The starting design was a 92-residue minibinder directed against a DUF721 domain-containing protein from Sagittula.

Target sequence: MDVSAATTMPDLRPSRLARQVRQDLWRALKSVKGFSPVVQIDFTAEGLTVTAGGRVEGRVPHGLESRIQEVLDDPARRLRWANCARRDR

Starting design: MSEILRELLEMVIEILREYLKDNGSEPDFTIRIREKGPSDKESYQFDIYKSLEPNKVKVQLYVYRNGTPVSFLEPGATYDVEELLEILEALL

The binder's first helix lay along an arginine-rich target helix, with binder E7, E10, E14 and E18 forming salt bridges among target R13, R16 and R19. The following loop reached target R22 and W26. The binder's first strand then paired, backbone to backbone, with target P37 to F43. All structures and effects on binding described here were computed, not measured. Each mutant was compared with the reference, the best design up to that point.

## Mutant 1: L8E

Binder L8, in the first helix, only grazed target S15. Glutamate here was predicted to weaken binding greatly, and the mutant could not be placed reliably on the target. So faint a contact hardly explains the loss; a charge may instead have disturbed the binder's own hydrophobic packing.

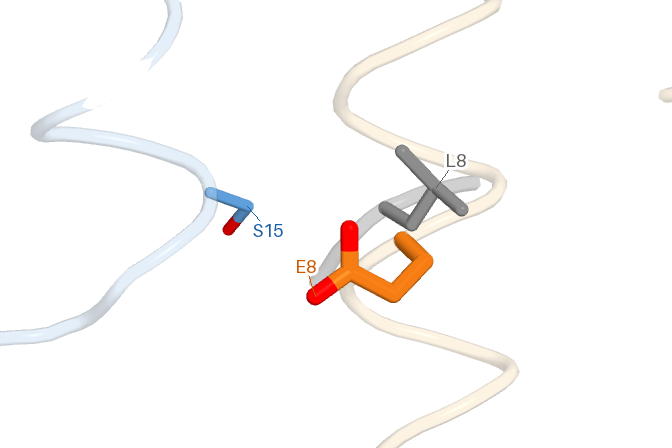
Binder L8E beside target S15, with the old side chain gray, the new one orange and the target blue. The close-ups each come from a single predicted structure, whose polar contacts are dashed; the text goes by what most predictions agree on, which may be fewer bonds.

## Mutant 2: D28G/I33F

Binder loop residue D28 brushed target S36 and P37, while I33, in the first strand, rested against target P14, S15 and I41. The double mutant ranked lower, and its position was uncertain. Phenylalanine may have crowded the site, or glycine may have loosened the loop.

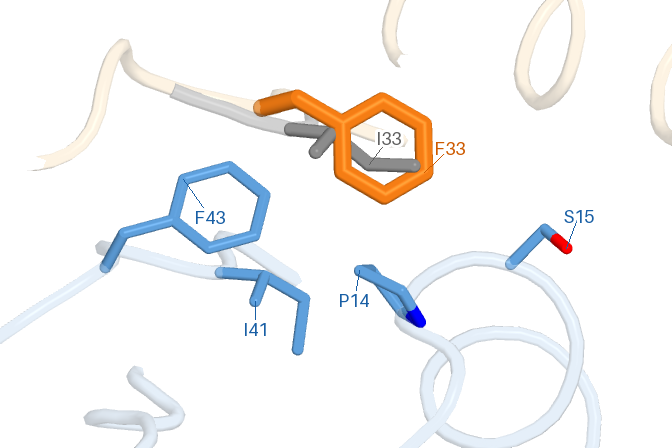
Binder I33F with target P14, S15, I41 and F43.

## Mutant 3: E14K

Helical E14 of the binder formed salt bridges with target R16 and R19. With lysine, the design was far less likely to bind, by the model. No dependable arrangement emerged, plausibly because a positive charge now faced the arginines.

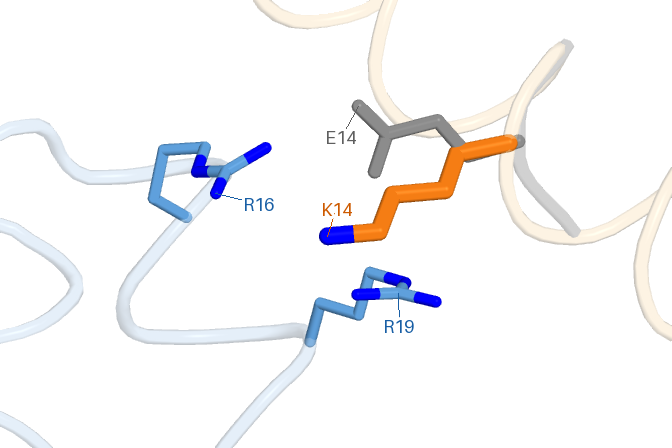
Binder E14K, laid onto the earlier design's pose, with target R16 and R19.

## Mutant 4: E7D/I33A

Binder E7 lay against target R13, forming a salt bridge with it and a backbone hydrogen bond to target S15; binder I33 contacted target P14, S15 and I41. The modelled interface deteriorated. D7 kept both polar interactions but lost the packing, and A33 only skimmed target I41 and F43. Alanine probably underfilled the site, although the mutations were not separated here.

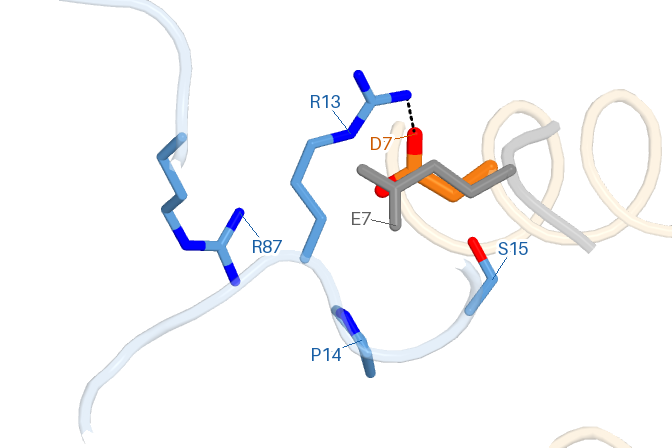
Binder E7D with target R13, P14, S15 and R87.

## Mutant 5: E14D

This mutation shortened the binder acid that bridged target R16 and R19. It was predicted to be severely damaging, leaving no reliable placement. Since lysine had also fared badly, the position appeared to need both negative charge and the reach of glutamate.

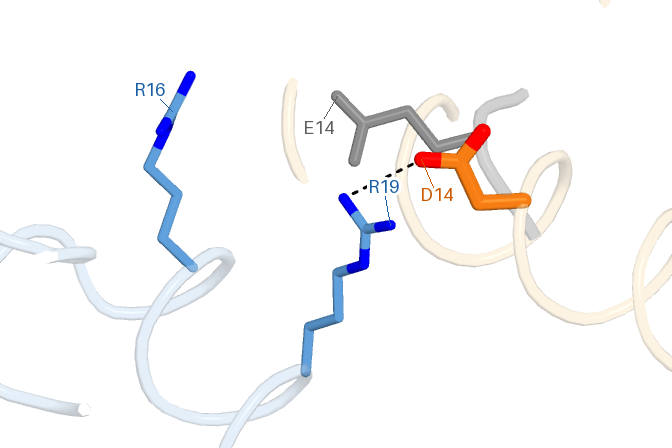
Binder E14D with target R16 and R19.

## Mutant 6: E26N/T78V

Binder loop residue E26 formed a salt bridge with target R22 and leaned on target W26. Binder T78, in the fifth strand, had no lasting target contact. The pair was predicted to strengthen binding and became the reference.

N26 stayed against W26 and exchanged the salt bridge for a backbone hydrogen bond to R22, while V78 remained off the interface. Binder L8 gained a backbone hydrogen bond to target S15, and binder R34 settled against target D42. Asparagine may have suited the loop's geometry, or valine may have steadied its strand; neither was tested alone.

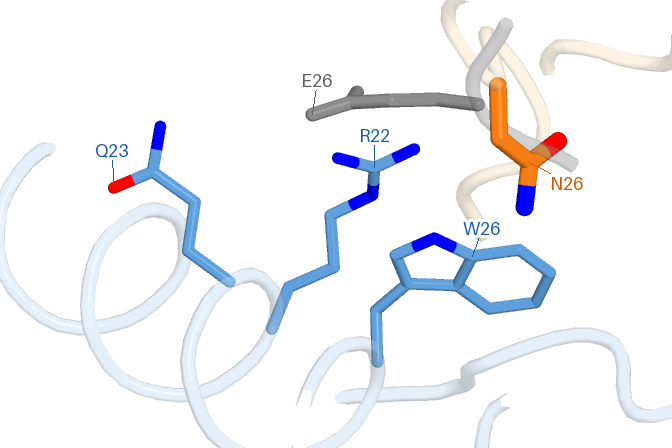
Binder E26N with target R22, Q23 and W26.

## Mutant 7: R34K

In the binder's first strand, R34 made backbone hydrogen bonds with target I41 and F43 and a salt bridge with target D42. Lysine was predicted to be tolerated, and the reference stood. Only the backbone link to I41 persisted, suggesting that the other interactions were dispensable.

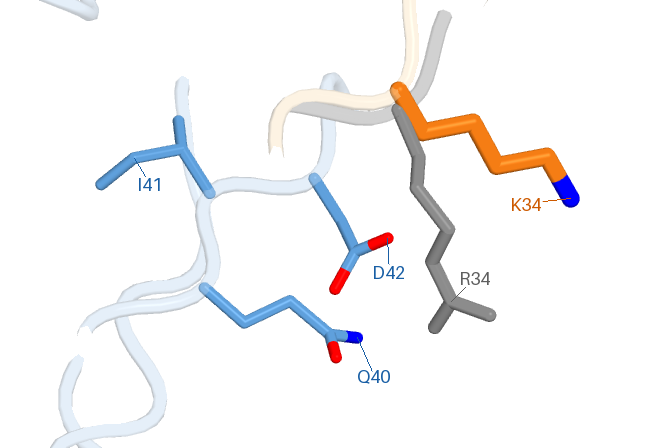
Binder R34K with target Q40, I41 and D42.

## Mutant 8: I15L/N26L

Binder I15, in the first helix, made no consistent target contact, whereas N26 had its backbone hydrogen bond to target R22 and touched target W26. This mutant ranked below the reference. L15 came lightly against target R19 and R22, and L26 lost its contacts, although binder P27 now met W26. The loop may have needed a polar residue at 26, but L15 could share responsibility.

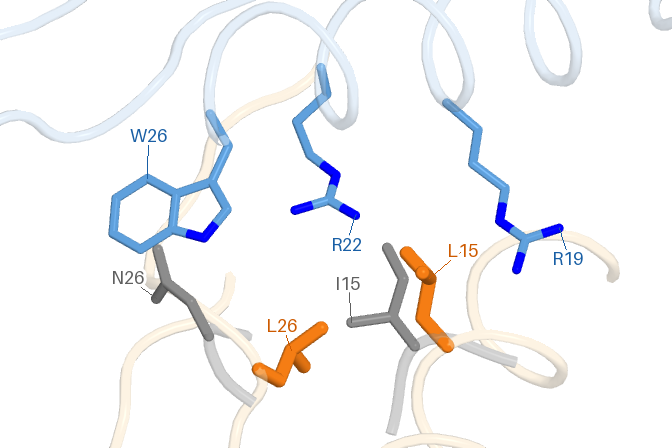
Binder N26L and I15L with target R19, R22 and W26.

## Mutant 9: I4R/Y49F

Early in the binder helix, I4 nestled against target F43; binder Y49, in the second strand, grazed target S36 and R55. The modelled interface deteriorated sharply. Neither new residue held a contact, and the bridge from binder E14 to target R19 vanished, as did the contact of binder N26 with target W26. Arginine seemed ill suited to a hydrophobic spot near the target's own arginines, though the lost tyrosine hydroxyl may also have mattered.

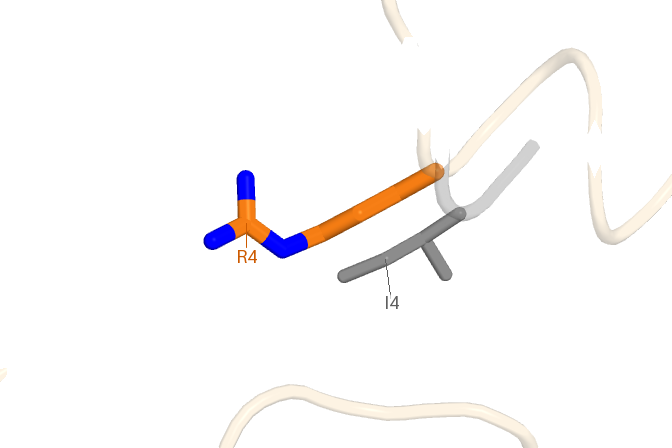
Binder I4R, with the old binder laid onto the new pose and no target residue close enough to be drawn.

## Mutant 10: I33V

Binder I33 sat against target P14 and S15 in the reference. Valine left predicted binding essentially unchanged and was not retained. It touched target P14 and F43, while binder L8 traded its hydrogen bond to target S15 for packing. A slightly smaller β-branched residue, well suited to a strand, apparently sufficed.

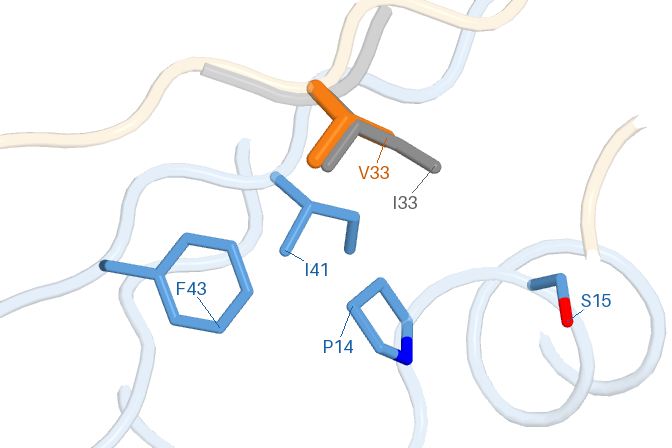
Binder I33V with target P14, S15, I41 and F43.

## Mutant 11: R32T

Binder strand residue R32 paired through its backbone with target V39 and I41, and both touched and hydrogen-bonded to target Q40. Threonine was predicted to weaken binding. The pairing and packing survived, but the bond to Q40 passed to binder R34, and binder K36 left target D42. Arginine's long polar side chain therefore seemed to add something beyond strand pairing.

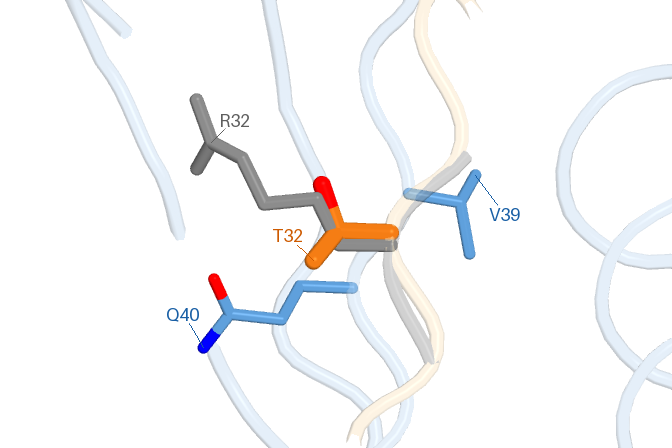
Binder R32T with target V39 and Q40.

## Mutant 12: R34T

Threonine replaced the binder arginine that bridged to target D42 and paired with target I41 and F43. The mutant ranked level with the reference, which was kept. T34 retained the I41 backbone link and hydrogen-bonded to D42, while binder K36 lost contact with D42. As with lysine, the salt bridge appeared unnecessary.

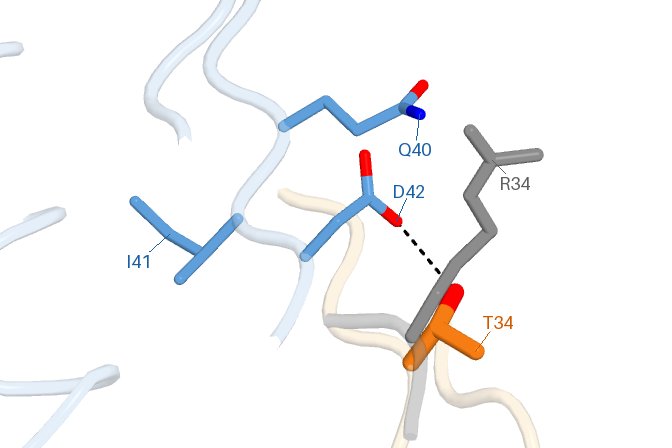
Binder R34T with target Q40, I41 and D42.

## Mutant 13: F29L/R34K

At the start of the binder strand, F29 lay against target A18, R22 and V39; binder R34 engaged target I41, D42 and F43. Together the mutations were predicted to be tolerated, without displacing the reference. L29 only brushed target R22 and P37, and K34 kept just the I41 link. Binder E7 gained contact with target R16, but binder I4 left target F43, and other contacts lapsed. These losses did not explain the neutral result.

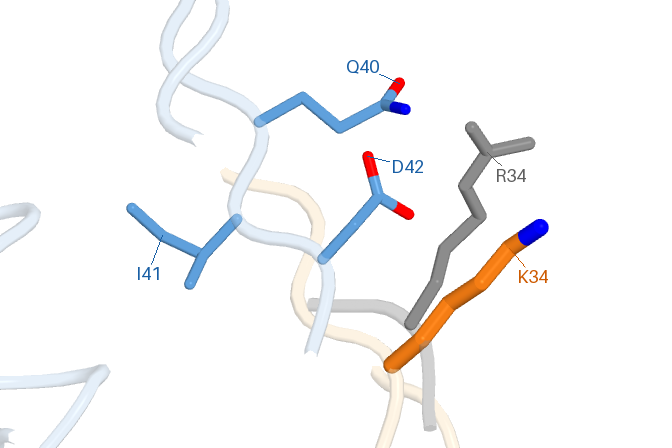
Binder R34K with target Q40, I41 and D42.

## Mutant 14: I31V

Binder I31 projected from the first strand onto target A18. With valine, the design was more likely to bind, by the model, and it became the reference. V31 touched target A18 and V39 only lightly, while binder D28 came to rest on target S36. Removing a little bulk may have let the strand and loop seat better.

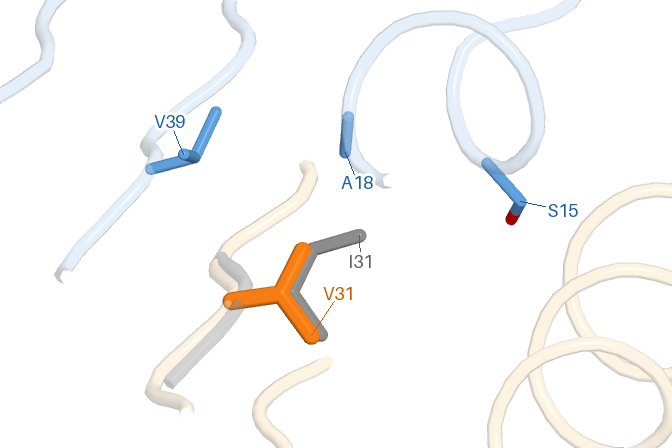
Binder I31V with target S15, A18 and V39.

## Mutant 15: E35D

Binder E35 ended the paired strand against target F43. Aspartate made no appreciable predicted difference and was not carried forward. It preserved that contact, suggesting that length mattered little here, although binder E18 lost its bridge to target R19 and binder D28 left target S36.

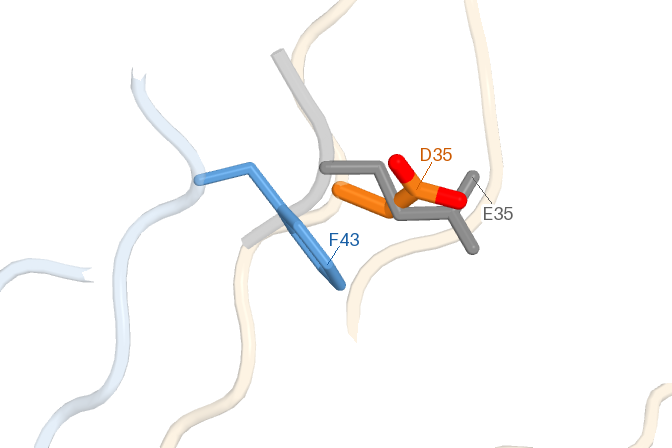
Binder E35D with target F43.

## Mutant 16: E7D

Binder E7, which formed a salt bridge with target R13, was now shortened on its own. The mutation was predicted to be advantageous and entered the reference. D7 kept the bridge and lay against target R16, while binder E3 gained contact with R13 and a bridge to target R87. Hydrogen bonds from binder L8 and D28 lapsed, as did binder E18's bridge to target R19.

The shorter acid may have drawn the start of the helix closer. In hindsight, I33A was the likelier liability in mutant 4, though the background differed.

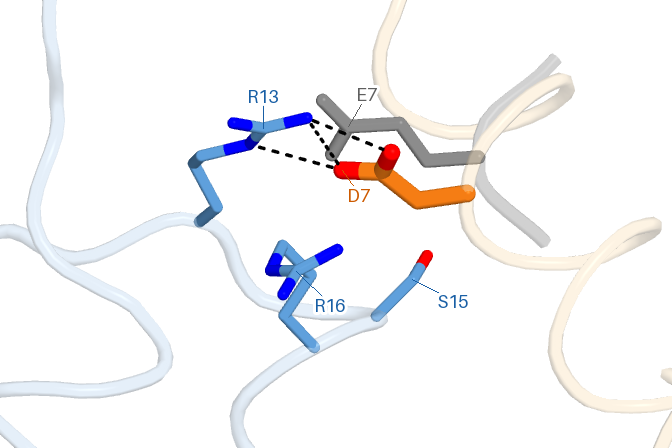
Binder E7D with target R13, S15 and R16.

## Mutant 17: D7N/I33L

Binder D7 engaged target R13 and R16, and binder I33 contacted target P14, S15 and I41. The double mutant ranked far lower and could not be positioned with confidence. Asparagine removed the charge facing R13 and leucine removed β-branching from the strand; either could have been responsible.

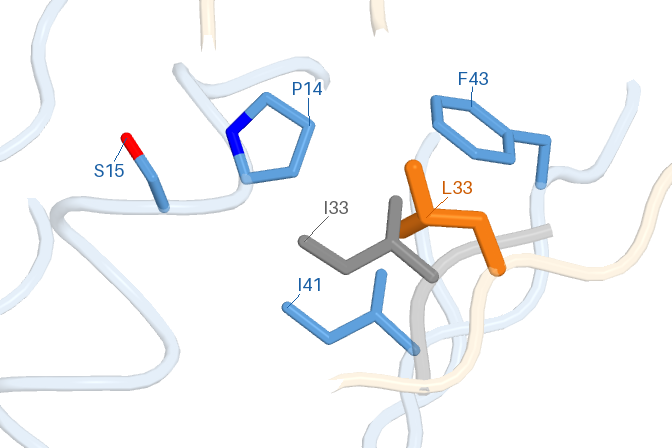
Binder I33L with target P14, S15, I41 and F43.

## The final design and the target's preferences

The best design was mutant 16, carrying E7D/E26N/I31V/T78V. It ranked far above the starting design, with a confidently predicted interface.

Final design: MSEILRDLLEMVIEILREYLKDNGSNPDFTVRIREKGPSDKESYQFDIYKSLEPNKVKVQLYVYRNGTPVSFLEPGAVYDVEELLEILEALL

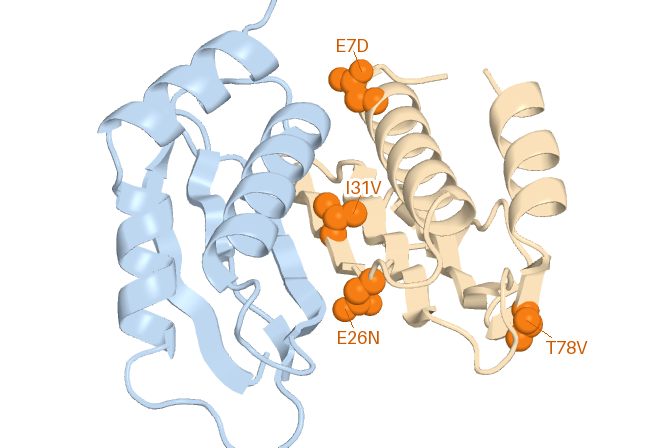
The final complex, with the target pale blue, the binder pale orange and side chains that differ from the start as orange spheres.

The predictions favored an acidic binder helix facing the target's arginines, with length chosen by position: aspartate at 7 for target R13 and glutamate at 14 for target R19. They also favored a binder strand, residues 30 to 34, paired with target P37 to F43. This strand did best with compact β-branched side chains toward the target helix, valine at 31 and isoleucine or valine at 33, and with arginine at 32 beside target Q40. Binder positions 29, 34 and 35 accepted the replacements tried. Paired mutations gave weaker support for isoleucine at 4 against target F43 and asparagine at 26 against target W26.

By the model, the changes to avoid were glutamate at binder position 8, a reversed or shortened acid at 14, and threonine at 32. Arginine at 4, asparagine at 7, leucine at 26, and alanine, leucine or phenylalanine at 33 were also suspect, although each was tried only alongside another mutation.